Side-chain recognition between a nanobody and a Rhodobacterales metallopeptidase family protein

The target is a metallopeptidase family protein from Rhodobacterales: MRHDDAHFERIARETVEAFPPALLKAAREVSLRVAEWPTPEMMADLDIRDPRDLTGLYEGTPLPEKSFSDPAPWPDTVWLFRQPILAEWRERPGQSLDELIAHVTVHEFAHHFGWSDEEIGRIAPWWE

The starting nanobody, numbered sequentially along its chain: QVQLQESGGGLVQAGGSLRLSCAASGTISRNNLMGWYRQAPGKEREFVATILPGLPPDYADSVKGRFTISRDNAKNTVYLQMNSLKPEDTAVYYCAVFTNPFLVNDDEYAYWGQGTQVTVSS

This is the structural model for those sequences.
Amino acid sequence: MRHDDAHFERIARETVEAFPPALLKAAREVSLRVAEWPTPEMMADLDIRDPRDLTGLYEGTPLPEKSFSDPAPWPDTVWLFRQPILAEWRERPGQSLDELIAHVTVHEFAHHFGWSDEEIGRIAPWWE
Amino acid sequence: QVQLQESGGGLVQAGGSLRLSCAASGTISRNNLMGWYRQAPGKEREFVATILPGLPPDYADSVKGRFTISRDNAKNTVYLQMNSLKPEDTAVYYCAVFTNPFLVNDDEYAYWGQGTQVTVSS
């Protein structure tokens, strides 16, 4: 399939590698994973009933909130969910899938930098 | 709209120090990237340093270890402490704010000060 996990991972990694230097070093410390669907645990943790509503997820502690006193830092992970992303793409005729993958990637990495959904939303229109 | 005013430039002997300040008017979000660029006569403007709260600052290799960028979010002000100055640091120094930190090369999101002259004599 042309839009398989490898394609999603490639576009997402290209997106991260295009971040300006101010963001890139921090972004490279985050694991990037592609899955078909969110897990039931992820949906329960976020009180989500329809898995198609969760296109991506940042799991971890944002940089401004990190503490060196933790016994072992938890891994920071950005998840992309392939089927939810494809579902959103199919609802938007004319939109590039690669642009949507990049948009979800930027959004989730912005949480690693400590930005709220509102703060991300103020810069979001640049990718639409 | 963002307006920027640099100060602190001047003439200094090689090996000396200067501290540049840039005050921004208007609302500056913590996810707005602030930084310093410089342009010597006959050359293109070049990156010097940028800073975002909570992240490590980024520096051009030519100034790393000599220059320190800092930011006071309460005052909407960014600073550049320049130590061990060299004649090749002579330039007009420009403060910049990028309201989309992912698009630093896009003029739509970039705001620039008028610049402050730094001259380093041998």

All structures here are computed, so every effect on binding is a prediction and not a measurement.

1. The first trial applies p.Asn100Ser + p.Phe102Leu to CDR3 of the starting nanobody. Asn100 lies against target Ile123 and hydrogen-bonds to its backbone, while Phe102 sits among target Phe19, Leu23, Val106, Phe113 and Trp115. Predicted binding is greatly reduced, and the starting sequence remains the working design. No reliable binding geometry emerges. Leucine may fill the hydrophobic site less well than the ring does, but the change at 100 could also be responsible.

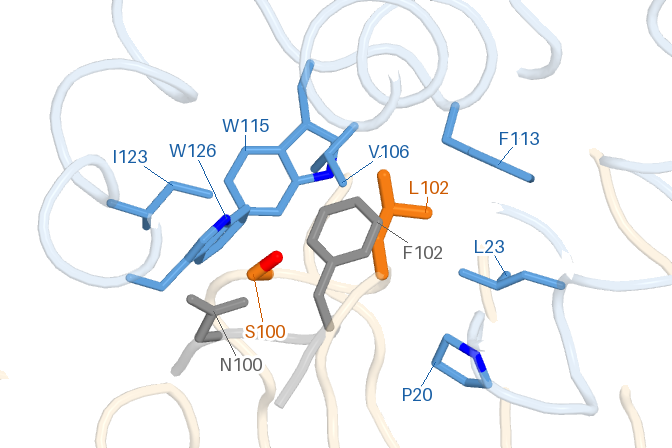
The substitutions p.Asn100Ser + p.Phe102Leu near target Leu23, Phe113, Trp115 and Ile123, with old side chains gray, new ones orange and target residues blue. In every panel, a dashed line is a polar contact in that particular model; only those that persist from model to model count as bonds in the text.

2. This trial combines p.Arg30Gly + p.Leu33Phe + p.Asp58Glu + p.Tyr109Leu. In CDR1, Arg30 forms a salt bridge with target Glu119 and a hydrogen bond to the target's Gly114 backbone, and Leu33 touches target Ala22. Asp58 in CDR2 meets target Pro21, while Tyr109 in CDR3 has no lasting partner. The set sharply reduces predicted binding and is dropped. The variant cannot be placed with confidence. Lost charge pairing and crowding by larger residues are both plausible causes.

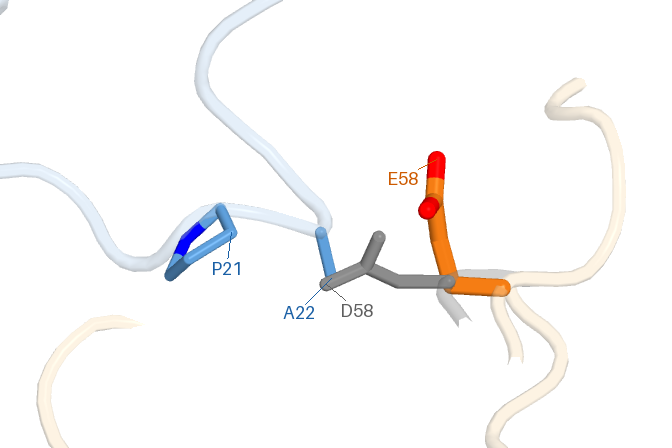
The substitution p.Asp58Glu beside target Pro21 and Ala22.

3. Two aromatic rings enter CDR2 with p.Leu52Tyr + p.Gly54Tyr. Leu52 contacts target Leu23 and Trp115, and Gly54 only grazes target Leu63. Predicted binding is improved, and the variant becomes the working design. Tyr52 rests against target Leu23 and Phe113 and hydrogen-bonds to the target's Phe113 backbone and Trp115. Tyr54 covers target Leu63 and Pro64. Other contacts shift: binder Phe102 reaches target Ala110, while binder Asn31 loses its bond to the target's Glu119 backbone. Added nonpolar burial and the new hydrogen bonds probably outweigh the losses, though the trial does not separate the two tyrosines.

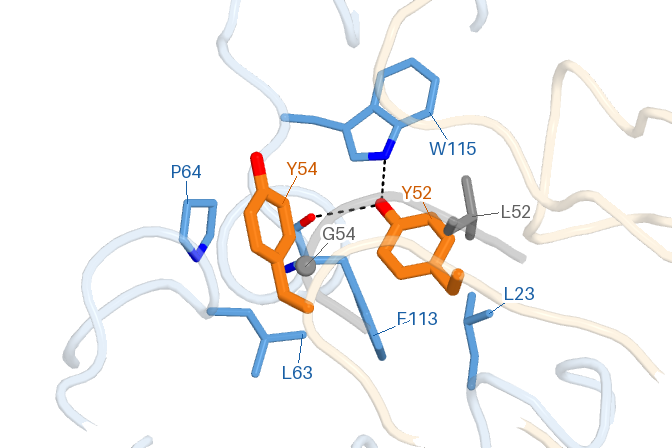
The substitutions p.Leu52Tyr + p.Gly54Tyr with target Leu23, Leu63, Pro64, Phe113 and Trp115.

4. The single substitution p.Tyr52His changes the ring that contacts target Leu23, Phe113 and Trp115. Predicted binding is strongly reduced, so tyrosine stays. The modeled complex is too uncertain to show new contacts. Histidine is aromatic and can hydrogen-bond, but being shorter and more polar, it probably cannot span the same partners.

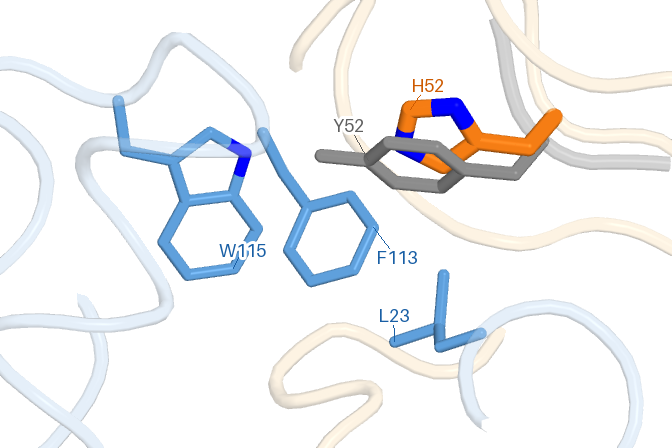
The substitution p.Tyr52His among target Leu23, Phe113 and Trp115.

5. CDR1 and CDR3 change together in p.Arg30Ser + p.Leu33Met + p.Val104Ile + p.Tyr109Phe. In the working design, Arg30 engages target Gly114 and Glu119, Leu33 and Val104 touch target Pro20, and Tyr109 touches target Trp126. With predicted binding improved, all four substitutions are carried forward. Met33 spreads across target Pro20, Ala22 and Leu23, while Ile104 and Phe109 keep their predecessors' partners. Ser30 makes no persistent contact, but binder Ser29 now hydrogen-bonds to target Glu119. The flexible methionine may contribute by following the surface more closely, and the salt bridge appears dispensable in this combination.

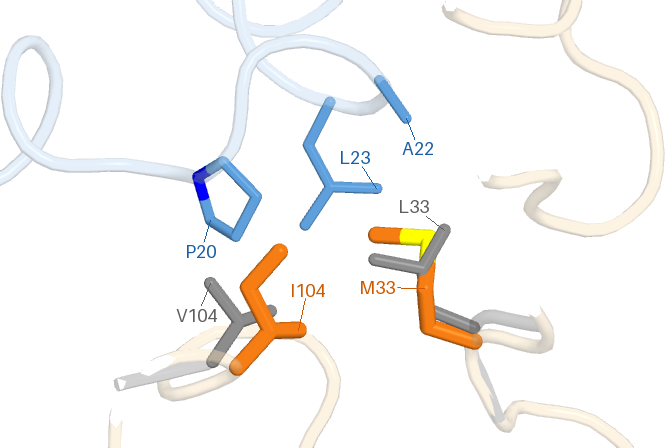
The substitutions p.Leu33Met + p.Val104Ile with target Pro20, Ala22 and Leu23.

6. In CDR3, p.Leu103Asn puts an amide in place of a leucine that leans on target Trp126. The substitution improves predicted binding and joins the working design. Asn103 still touches that tryptophan. Binder Asn31 takes over from Ser29 in hydrogen-bonding to target Glu119, and binder Phe102 and Phe109 gain contact with target Trp115 and Ile123, respectively, although binder Asn100 leaves Trp126. The benefit may therefore come from the way the surrounding loops settle.

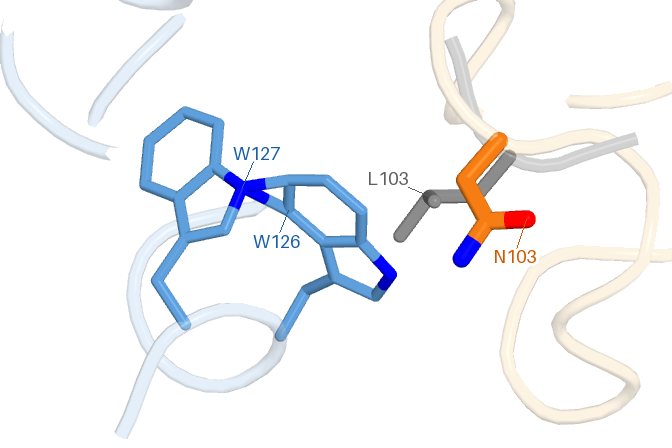
The substitution p.Leu103Asn near target Trp126 and Trp127.

7. With p.Ile104Thr, the CDR3 residue resting on target Pro20 becomes smaller and more polar. Predicted binding is essentially unchanged, and the working design keeps isoleucine. Threonine touches the same proline, as valine does earlier. All three branch at the beta carbon, which suggests that shape matters more than polarity here.

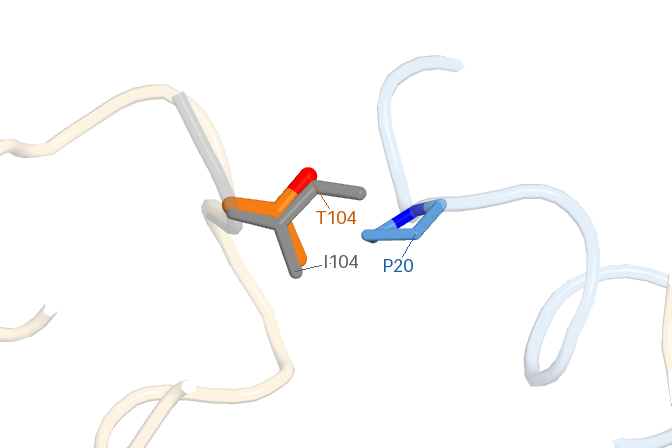
The substitution p.Ile104Thr beside target Pro20.

8. The pair p.Ser29Glu + p.Asp58Met adds a negative charge to CDR1 and removes one from CDR2. Ser29 brushes target Glu119 and Arg122, and Asp58 lies against target Pro21 and Ala22. Predicted binding is much reduced, and neither substitution is kept. No dependable arrangement is found. Repulsion between the new glutamate and target Glu119 is possible, as is a poor fit for methionine.

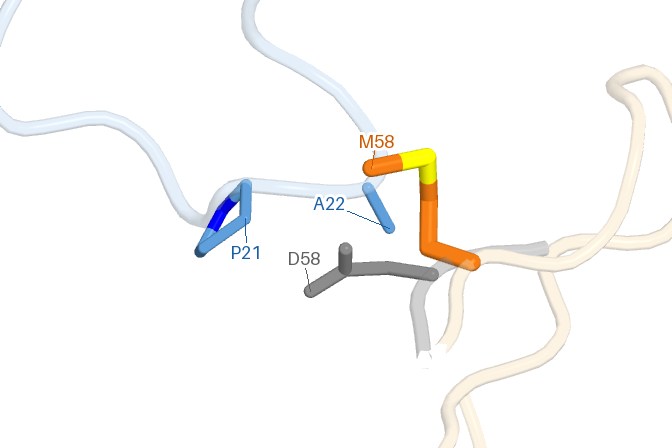
The substitution p.Asp58Met beside target Pro21 and Ala22.

9. In p.Tyr52Glu, a carboxylate replaces the ring lodged against target Leu23 and Phe113 and hydrogen-bonded to target Trp115. This greatly reduces predicted binding, and tyrosine is retained. The nanobody has no well-defined position on the target. A likely reason is that glutamate gives up the ring's surface and must shed water to enter a largely nonpolar site.

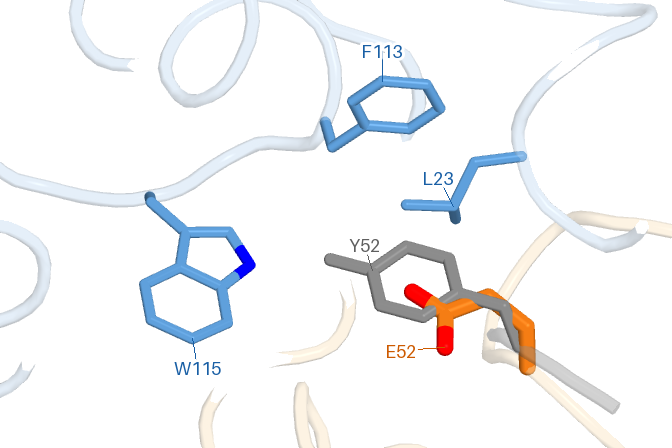
The substitution p.Tyr52Glu among target Leu23, Phe113 and Trp115.

10. Two amides become hydrophobic in p.Asn31Phe + p.Asn100Ile. Asn31 in CDR1 touches target Trp115 and hydrogen-bonds to target Glu119, while Asn100 contacts target Ile123. The pair is set aside, with predicted binding severely reduced and the new contacts unresolved. Phenylalanine cannot make the amide's hydrogen bond, and either replacement might crowd its neighbors.

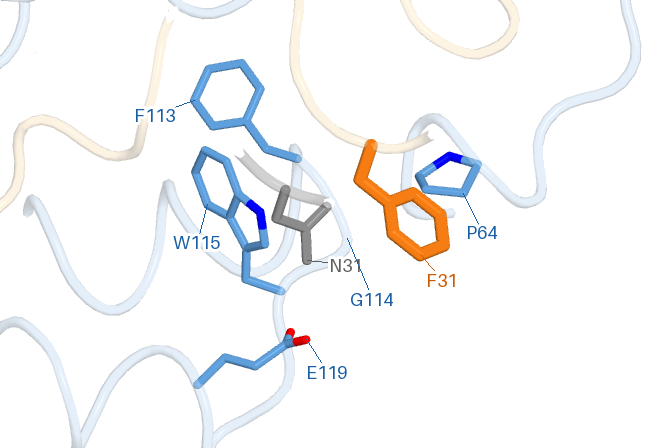
The substitution p.Asn31Phe with target Pro64, Phe113, Gly114, Trp115 and Glu119.

11. The set p.Met33Leu + p.Tyr52Met + p.Tyr54Gly + p.Asn103Leu spans all three CDRs. Met33 covers target Pro20, Ala22 and Leu23, and Tyr52 engages target Leu23, Phe113 and Trp115. Tyr54 and Asn103 touch target Pro64 and Trp126, respectively. Predicted binding is greatly reduced, so the working design stands. Leu33 keeps only target Ala22, and Met52 only target Phe113, without hydrogen bonds. Gly54 skims the surface, while Leu103 still meets target Trp126. The thinner interface along CDR1 and CDR2 probably accounts for much of the loss.

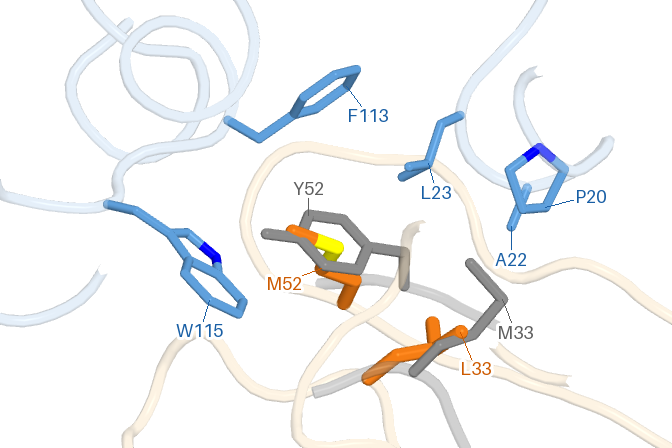
The substitutions p.Met33Leu + p.Tyr52Met with target Pro20, Ala22, Leu23, Phe113 and Trp115.

12. This trial introduces p.Asn31Thr + p.Met33Phe + p.Leu55Phe + p.Asn100Asp. Leu55 in CDR2 nestles among target Leu23, Ala26, Leu63 and Phe113. Asn31 meets target Trp115 and Glu119, Met33 the target patch around Ala22, and Asn100 target Ile123. Predicted binding is reduced by a wide margin, and none is adopted. Without a trustworthy complex the cause stays open, but the rings may overfill sites suited to aliphatic chains, and aspartate brings charge near a nonpolar partner.

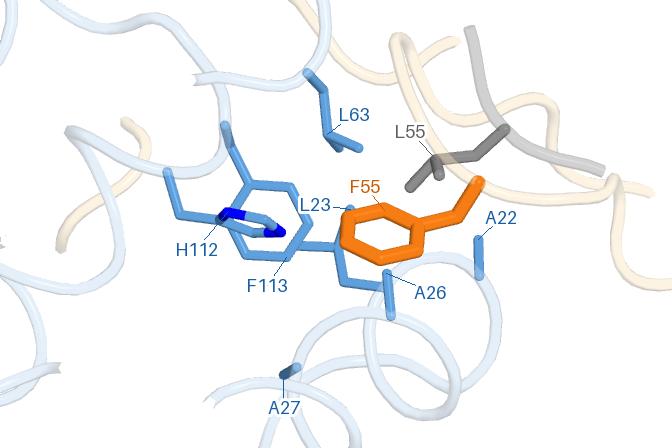
The substitution p.Leu55Phe, with the variant overlaid on the earlier design's pose, near target Leu23, Ala26, Leu63 and Phe113.

13. The substitutions are p.Ser29Gly + p.Tyr52Phe + p.Pro101Leu + p.Phe109Ile. Ser29 lightly touches target Glu119 and Arg122, and Tyr52 hydrogen-bonds to target Phe113 and Trp115. In CDR3, Pro101 rests on target Trp115 and Phe109 on target Ile123. Together they strongly reduce predicted binding and are discarded. No convincing binding mode appears. Losing the tyrosine hydroxyl may matter, but so may losing the proline that stiffens CDR3.

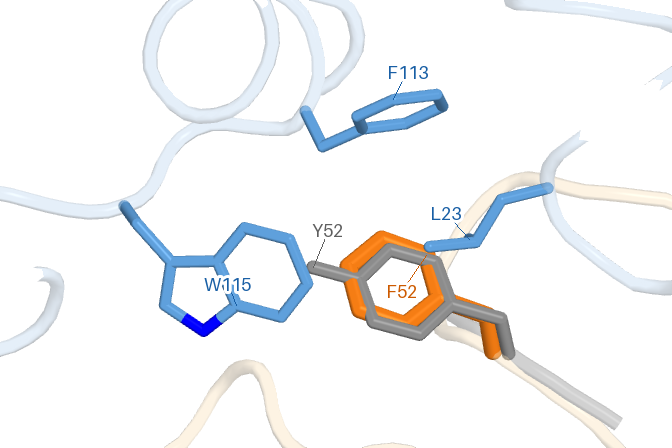
The substitution p.Tyr52Phe among target Leu23, Phe113 and Trp115.

14. Four positions return to their starting residues in p.Met33Leu + p.Tyr52Leu + p.Tyr54Gly + p.Ile104Val. Met33 and Ile104 share target Pro20, Tyr52 bridges target Leu23, Phe113 and Trp115, and Tyr54 covers target Pro64. Predicted binding is sharply reduced, and the reversions are not kept. Val104 holds its contact, but Leu33 reaches only target Ala22, Leu52 scarcely meets target Leu23, and Gly54 has no stable partner. Binder Leu55 also loses target Leu23 and Ala26, suggesting that the larger residues help seat CDR2 as a whole.

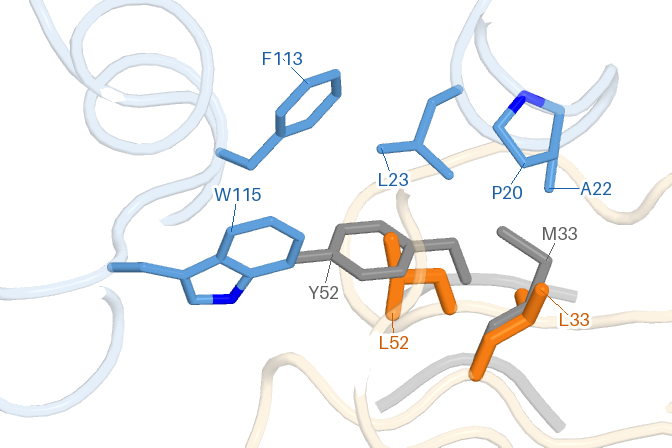
The substitutions p.Met33Leu + p.Tyr52Leu with target Pro20, Ala22, Leu23, Phe113 and Trp115.

15. One polar residue replaces another in p.Asn103Thr, where asparagine lies against target Trp126. Predicted binding is greatly reduced, leaving asparagine in place. Thr103 loses the tryptophan and only grazes target Pro20. Leucine and asparagine both branch at the gamma carbon and both reach Trp126, so the shorter, beta-branched threonine probably has an unsuitable shape.

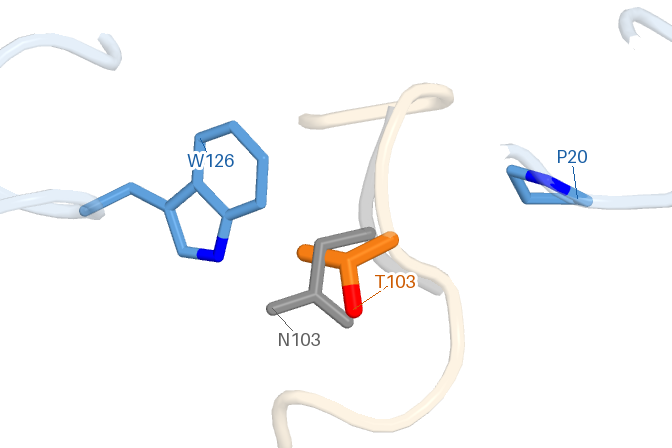
The substitution p.Asn103Thr with target Pro20 and Trp126.

The best design overall comes from trial 6 and carries p.Arg30Ser + p.Leu33Met + p.Leu52Tyr + p.Gly54Tyr + p.Leu103Asn + p.Val104Ile + p.Tyr109Phe. Its interface is modeled with confidence, and its predicted binding is greatly improved over the start.

Its sequence is: QVQLQESGGGLVQAGGSLRLSCAASGTISSNNMMGWYRQAPGKEREFVATIYPYLPPDYADSVKGRFTISRDNAKNTVYLQMNSLKPEDTAVYYCAVFTNPFNINDDEFAYWGQGTQVTVSS

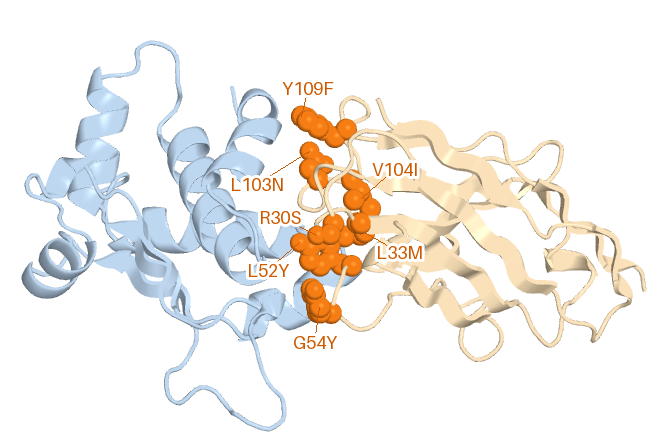
The whole final complex, with the target pale blue, the binder pale orange and side chains that differ from the start as orange spheres.

Against this target, the predictions favor a binder that covers the hydrophobic surface around target Leu23, Phe113 and Trp115 while pairing with nearby polar groups. Binder Tyr52 does both, and neither histidine nor glutamate can stand in for it. Binder Phe102 supplies a second central ring, supported by aliphatic Met33 and Leu55, by Pro101, and by Tyr54 on target Pro64. The evidence for these supporting residues and for Phe102 comes from contacts and combined substitutions only.

Around that core, the predictions favor asparagine at binder position 103, against target Trp126, and retain an amide at 31 for target Glu119. Binder position 104 accepts either isoleucine or threonine, and the salt bridge from position 30 is not required. They argue against threonine at 103 and against removing the CDR2 tyrosines. More tentatively, they disfavor phenylalanine at binder positions 31, 33 and 55, new negative charge at 29, and replacement of Asp58 or Asn100.